How does a binder hold a surface where greasy side chains, acidic groups and exposed backbone lie side by side? This site on the head-tail adaptor protein from Hyphomicrobiales poses that problem across its strands and loops. Covering nonpolar atoms is favorable, but polar groups buried along with them need partners to replace the water they lose.

Target sequence: MSGIGALRHRLTHQTPLEVPDGAGGVARSFISVDMLWGAVEEVSTAYGLGEDRPRAARVLRVTVRAPNTIAAGDRLIHAGRVLAVESIIDADGRGRFHRIRCSEEQA

Starting binder, a 119-residue nanobody: EVQLVESGGGLVQPGGSLRLSCAASGFTFSDYHFSWVRQAPGKGLEWIGRIATSGATAYNPSLQSLVTISRDNSKNTLYLQMNSLRAEDTATYYCAREEFIDGQFVRYWGQGTTVTVSS

Computed backbone of the complex, before any changes:
Amino acid sequence: MSGIGALRHRLTHQTPLEVPDGAGGVARSFISVDMLWGAVEEVSTAYGLGEDRPRAARVLRVTVRAPNTIAAGDRLIHAGRVLAVESIIDADGRGRFHRIRCSEEQA
Amino acid sequence: EVQLVESGGGLVQPGGSLRLSCAASGFTFSDYHFSWVRQAPGKGLEWIGRIATSGATAYNPSLQSLVTISRDNSKNTLYLQMNSLRAEDTATYYCAREEFIDGQFVRYWGQGTTVTVSS
Repeated sequence: MSGIGALRHRLTHQTPLEVPDGAGGVARSFISVDMLWGAVEEVSTAYGLGEDRPRAARVLRVTVRAPNTIAAGDRLIHAGRVLAVESIIDADGRGRFHRIRCSEEQA
Repeated sequence: EVQLVESGGGLVQPGGSLRLSCAASGFTFSDYHFSWVRQAPGKGLEWIGRIATSGATAYNPSLQSLVTISRDNSKNTLYLQMNSLRAEDTATYYCAREEFIDGQFVRYWGQGTTVTVSS
């Protein structure tokens, strides 16, 4: 069972906010809403099967303590890197940790 | 049809307290996260906080000591408690249902309720 000591990476949790752009449309920006500690590990390069294999995306697994308000569509900032939150599951089956699948787009 | 109706706004004196309500219909309330957001006159949107399906909350750090978000799934109602109100808290307050579909984050907004803090 992972303890608090295994969650050593500082993460800034961000959520999108829609802002009117003044031209009848909407712009999206991200705002910081919390700081939390997590474990961060790279899992693979994300790609579609078959012909289309994007090389600009890394797949990461982030583990944080529950409860939290992290949701799909949010971002986690880790050492200046932007990790897009794709999905969240109960990591230990007992509601103490969440395992978060993230992607990082490569420039 | 997703509908969110905010209520409880009005005129309040500085230092006062107010509880806003957001009545929801047209969807399964307990399945969703919700946010409160406000817009002061002539200003952009300011995120207040989020409440998850689990009841866990997160708040804008600048507002954390002044606000509390809660939900009552049996009444399909979201609440925002505000304390120690100041003139700069004058704004239109919106509730929003949040979801993530096909790689897109989407908020469904209510019509807003206006709070005026004035002596």

All structures and binding outcomes here are predictions from modeled complexes, not measurements. Numbering runs sequentially along each chain and follows no antibody scheme.

At the start, the binder's framework residues Val37 and Trp47 cover target Leu17. Its CDR2 loop reaches target Thr15, Thr69 and Asp74, while CDR3 meets Pro16 to Glu18, Arg28, Ala72 and Gly73. Each variant is made from, and compared with, the working design, meaning the best one so far.

How would R50A, F100N and V106I change the binder's engagement with the target?

Result: They weaken predicted engagement. In CDR2, alanine cannot replace Arg50's salt bridge to target Asp74 or its hydrogen bonds to Thr15 and the Thr69 backbone. In CDR3, polar asparagine replaces the ring lying on target Ala72 and Gly73, while Val106 has no steady contact to lose. The variant has no reliable pose, so any lost contacts are inferred.

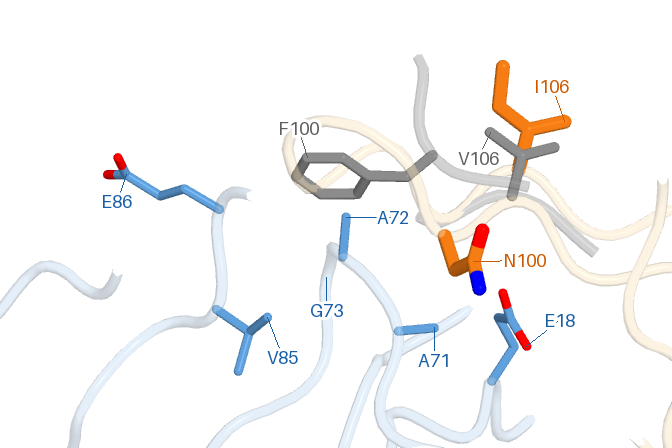
F100N and V106I overlaid on the earlier pose, with old side chains gray, new ones orange and target residues, including Glu18, Ala72 and Gly73, blue. These views use one predicted model apiece and draw its polar contacts as dashes; the text goes by what most predictions agree on, which may be fewer bonds.

Is the variant with R50H, F100Q and F105D predicted to bind more strongly?

Result: No, it appears to bind more weakly. Histidine is shorter than arginine and usually neutral, and both CDR3 rings give way to polar groups, including Phe105, which rests on target Pro16. The modeled placement is uncertain, and no single mutation can be blamed.

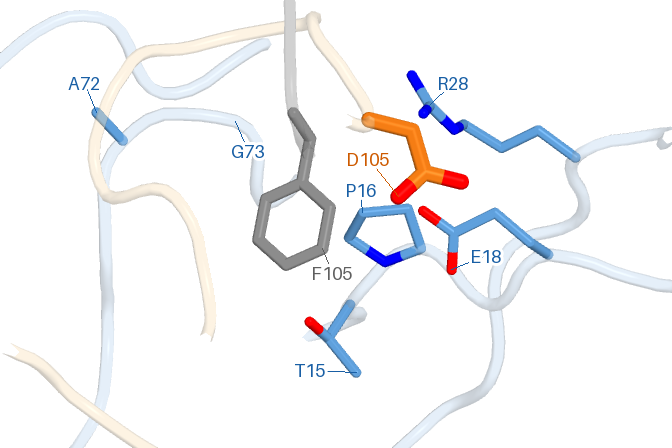
F105D on the earlier pose, near target Pro16, Arg28 and Gly73.

Following R50E, A56L and F100T, how does the binder compare with the working design?

Result: It is predicted to bind worse, with no dependable pose. Glutamate at binder position 50 would face target Asp74 and might repel it. That effect is entangled with losing the Phe100 ring and enlarging Ala56, a CDR2 residue that grazes the target's Pro67 to Thr69 loop.

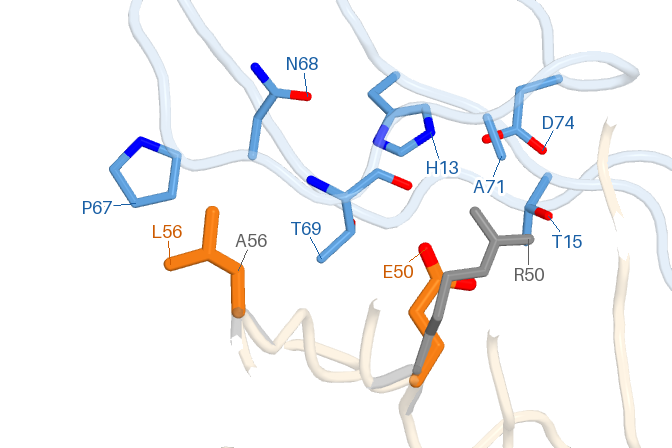
R50E and A56L on the earlier pose, with target Pro67, Thr69 and Asp74.

If the variant with A56L, F100L and R107K were made, would it lose grip on the target?

Result: Yes, its grip is expected to loosen. Arg107 in CDR3 hydrogen-bonds to the target's Pro16 backbone, lies against Leu17 and forms a salt bridge with Glu18. Lysine keeps the charge but lacks arginine's broad, flat hydrogen-bonding group. That may matter, though the accompanying mutations and unsettled pose leave the cause open.

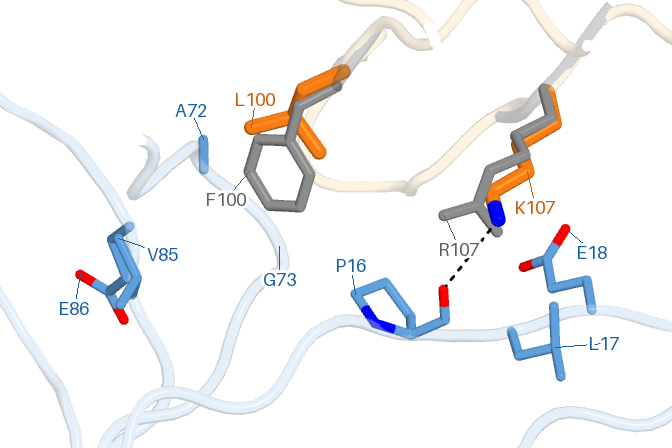
R107K and F100L, with target Pro16, Glu18, Ala72 and Gly73.

How does the R107F variant bind compared with the working design?

Result: It binds more weakly in the prediction. This mutation isolates binder position 107. No clear pose emerges, but phenylalanine can supply neither the hydrogen bond to target Pro16 nor the salt bridge to Glu18, suggesting that bulk alone is insufficient here.

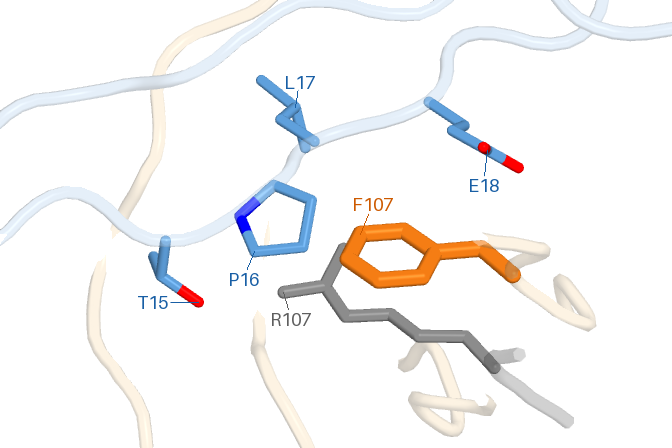
R107F beside target Pro16, Leu17 and Glu18.

How would T57V, A58Y and F105Y change engagement with the target?

Result: They weaken computed engagement. In CDR2, Thr57 skims target Thr69 and Ala58 sits against it, so a tyrosine at 58 may crowd that residue. F105Y adds a hydroxyl to the ring on target Pro16. Without a trustworthy pose, either remains only a possible cause.

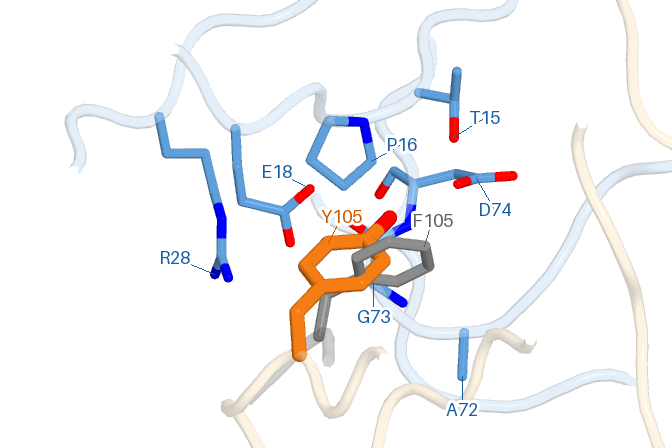
F105Y on the earlier pose, near target Pro16, Gly73 and Asp74.

Is the variant with A56Y, T57A and F105L predicted to bind more strongly?

Result: No, it appears comparable. Binder Tyr56 settles against target Pro67, Asn68 and Thr69, and Ala57 still brushes Thr69. Leu105 keeps the contact with target Pro16 and the backbone hydrogen bond to Arg28, and adds Gly73. Elsewhere, binder Trp109 meets target Leu17, while Arg107 gains a hydrogen bond to target Thr15 but loses its Glu18 salt bridge. Gains and losses may cancel, and the start remains the working design.

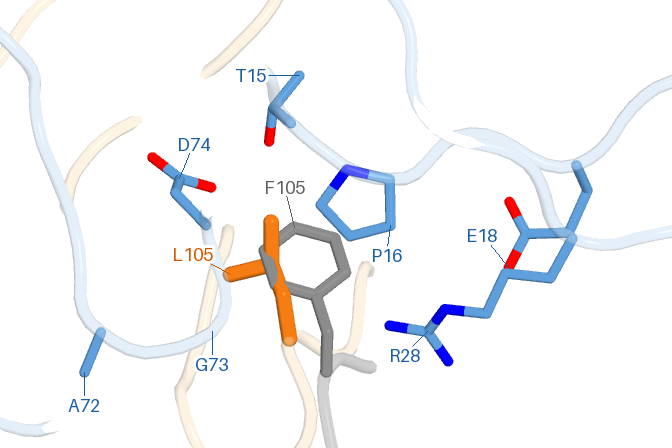
F105L with target Pro16, Arg28 and Gly73.

Following R50G, A56M and F100Q, how does binding compare with the working design?

Result: Predicted binding is worse. Glycine removes the side chain that pairs with target Asp74, and glutamine offers an amide to the nonpolar patch at Ala72 and Gly73. Both are plausible costs, but the pose is unresolved and the effect of binder Met56 cannot be separated.

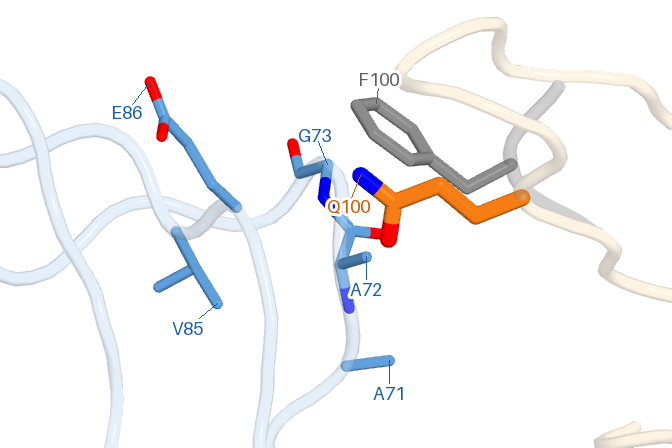
F100Q on the earlier pose, near target Ala72, Gly73 and Glu86.

If the variant with T57A and V106R were made, would it lose grip?

Result: No, its predicted grip tightens. Ala57 retains a glancing contact with target Thr69. Binder Arg106 just reaches target Glu18, and neighboring Arg107 gains a backbone hydrogen bond to that glutamate. The bond or the added positive charge may help, though neither mutation is tested alone. Both enter the working design.

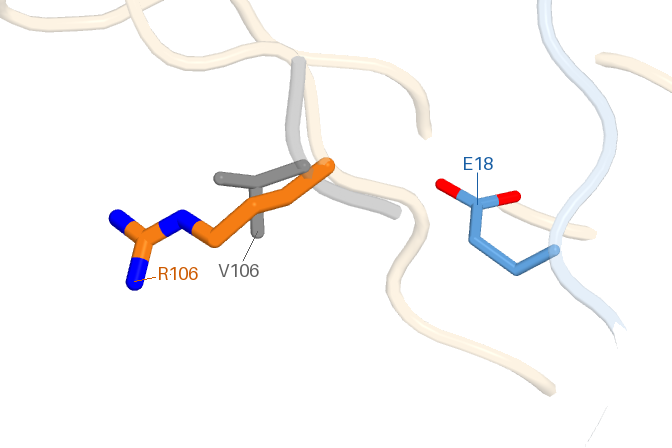
V106R beside target Glu18.

How does the variant with R50N, A52I and R107K bind compared with the working design?

Result: It is predicted to bind far more weakly and has no reliable placement. The arginines serving target Asp74 and Glu18 are replaced together, which probably disrupts both polar networks. Isoleucine also adds branched bulk in CDR2, where Ala52 lightly touches target Asn68 and Thr69.

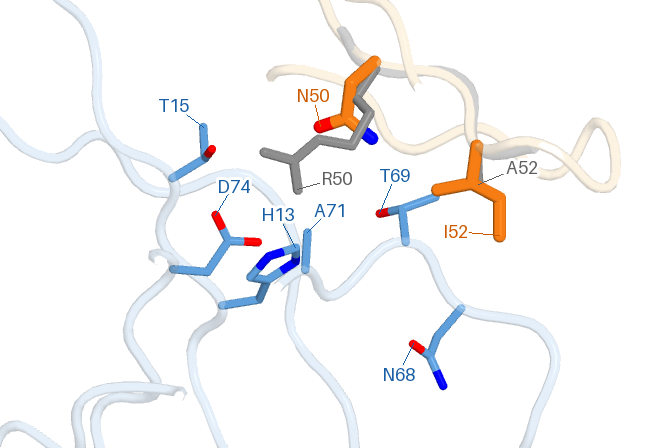
R50N and A52I on the earlier pose, with target Thr15, Asn68, Thr69 and Asp74.

How would R50T and Y59G change the binder's engagement?

Result: They greatly weaken predicted engagement. Short, neutral threonine is unlikely to bridge target Thr15, Thr69 and Asp74 as Arg50 does. Binder Tyr59 only grazes target Val33, but glycine there could make CDR2 floppier. The model is too uncertain to distinguish these effects.

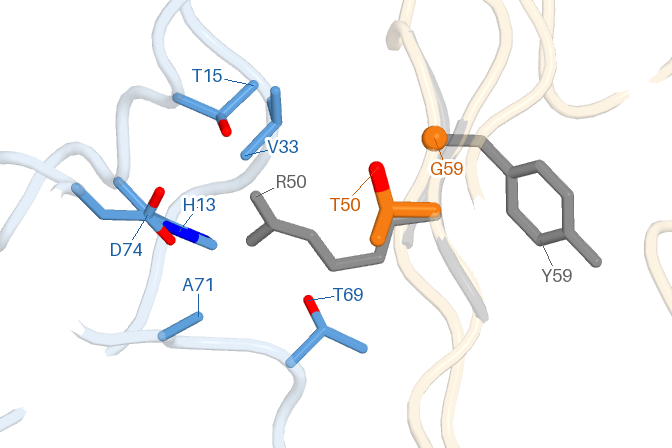
R50T and Y59G on the earlier pose, with target Thr15, Val33 and Asp74.

Is the variant with R50N, F105H and R107K predicted to bind more strongly?

Result: No, it appears to bind far more weakly, without a settled pose. Histidine puts a more polar ring where Phe105 covers target Pro16 and Gly73. R50N and R107K again accompany a large loss, which casts suspicion on that pair without isolating either.

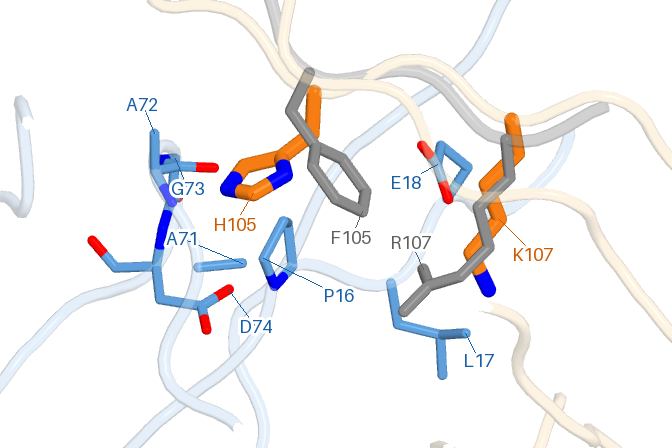
F105H and R107K on the earlier pose, with target Pro16, Glu18 and Gly73.

Following A56G and R106V, how does the binder compare with the working design?

Result: It is computed to bind worse. Glycine removes the methyl group now resting on target Pro67, and valine withdraws the charge near target Glu18. Lost packing, a looser loop or weaker attraction could each contribute, and no dependable pose decides among them.

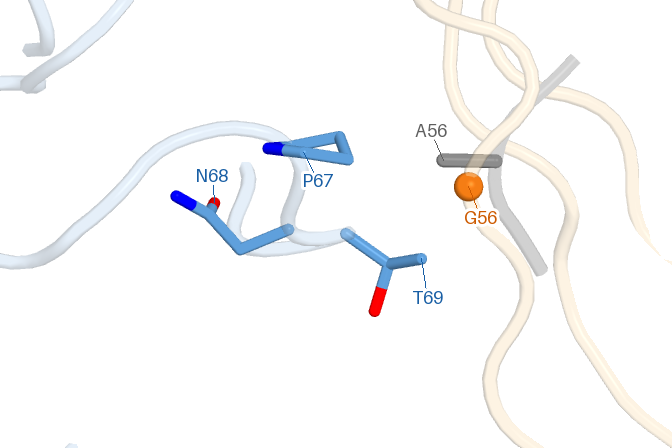
A56G beside target Pro67, Asn68 and Thr69.

If the F100L variant were made, would it lose grip on the target?

Result: Yes, its modeled grip loosens. Leucine is still hydrophobic, so greasiness alone seems inadequate. Target Ala72 and Gly73 have little side-chain bulk, and a flat ring may cover their backbone better than a branched chain, although the variant's placement is uncertain.

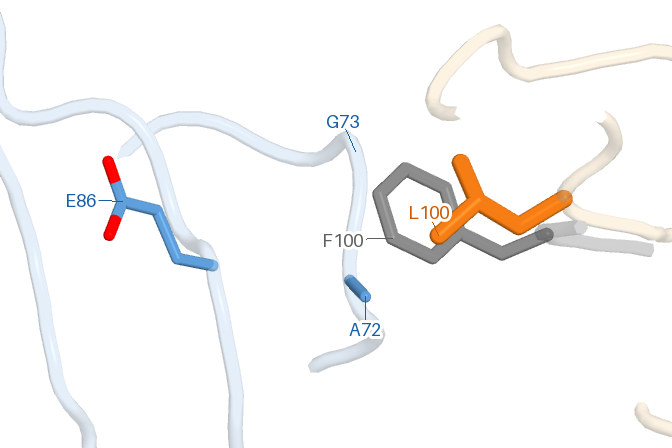
F100L with target Ala72, Gly73 and Glu86.

How does the A56L variant bind compared with the working design?

Result: It is predicted to bind far more tightly. Where alanine rests only on target Pro67, leucine spreads across Pro67, Asn68 and Thr69, probably burying more of the loop. Binder framework residue Leu45 also meets target Glu18, while Arg107 loses its backbone hydrogen bond there. A56L is carried forward. It also appears in two earlier, poorer variants, a reminder that grouped mutations can conceal a useful one.

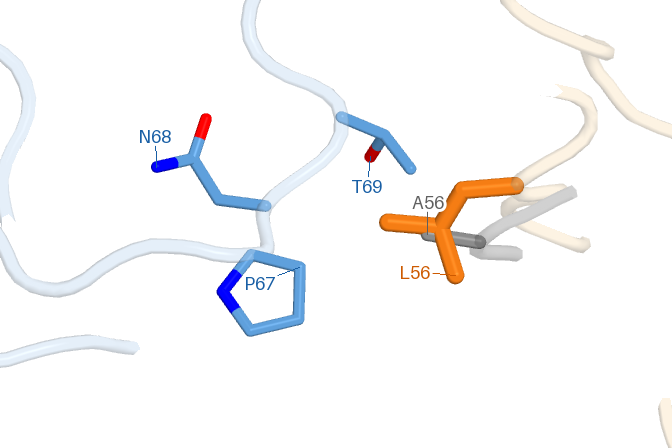
A56L beside target Pro67, Asn68 and Thr69.

How would H33Y, I101V and R106V change engagement with the target?

Result: They strengthen predicted engagement. In CDR1, His33 hardly reaches target Ala71, whereas tyrosine lies against Thr69 and Ala71 and hydrogen-bonds to the Ile70 backbone. Binder position 101 has no steady contact before or after. Arg106 by now has none either, and valine merely brushes target Arg28. Binder Phe100 and Phe105 lose contact with target Glu86 and Gly73, respectively. Tyr33 offers a plausible explanation but is not isolated, and all three mutations are kept.

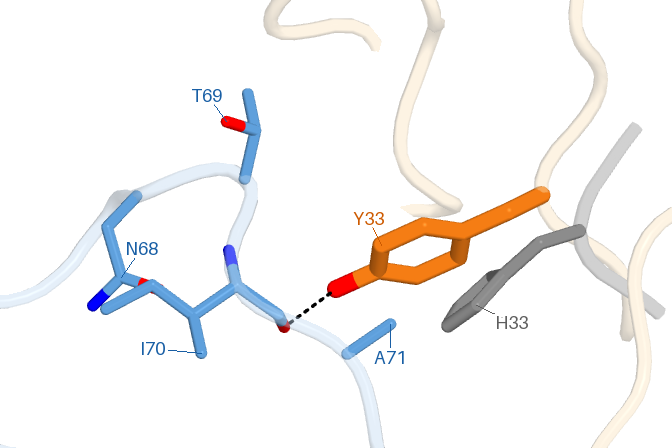
H33Y with target Thr69, Ile70 and Ala71.

Is the R50F variant predicted to bind more strongly?

Result: No, it appears to bind far more weakly, and no convincing pose remains. Phenylalanine is large, but it cannot pair with target Asp74 or hydrogen-bond to Thr15 and Thr69. As the only mutation, it suggests that Arg50's polar chemistry is central.

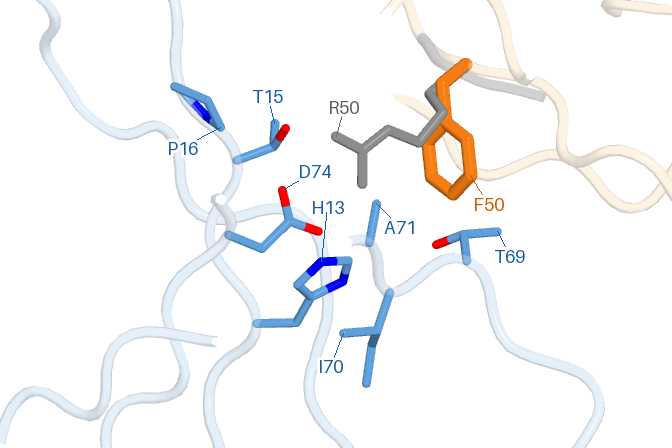
R50F on the earlier pose, with target Thr15, Thr69 and Asp74.

The best design overall carries H33Y, A56L, T57A and I101V, with position 106 back at valine. It is predicted to bind far better than the start, and its modeled interface is moderately confident.

Final sequence: EVQLVESGGGLVQPGGSLRLSCAASGFTFSDYYFSWVRQAPGKGLEWIGRIATSGLAAYNPSLQSLVTISRDNSKNTLYLQMNSLRAEDTATYYCAREEFVDGQFVRYWGQGTTVTVSS

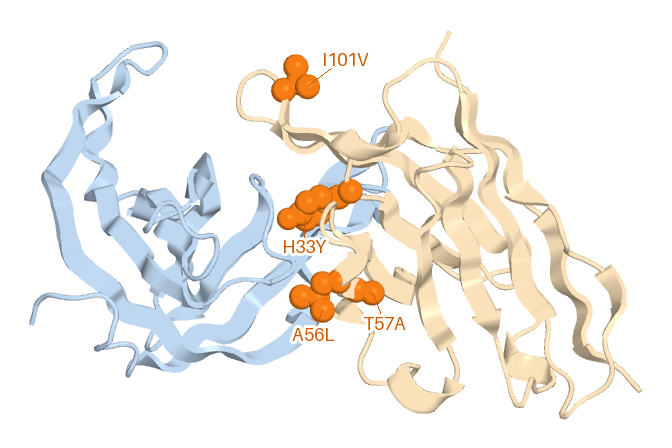
The final complex, with the target pale blue, the binder pale orange and side chains that differ from the start as orange spheres.

What does this target want from a binder? The predictions favor arginine at binder positions 50 and 107, pairing with target Asp74 and Glu18 while hydrogen-bonding to nearby backbone. They also favor phenylalanine at 100 over target Ala72 and Gly73, and leucine at 56 across the Pro67 to Thr69 loop. Less direct evidence supports tyrosine at 33, a small residue at 58, and a nonpolar one at 105 against target Pro16. Framework residues Val37, Leu45, Trp47 and Trp109 complete the modeled surface around target Leu17 and Glu18, though no variant tests them.

The predictions argue against replacing either arginine with mere bulk or trading the Phe100 ring for leucine. Variants with short or acidic residues at 50, lysine at 107, polar residues at 100 or 105, or new glycines in CDR2 also fare worse, although those mutations appear only in combination with others.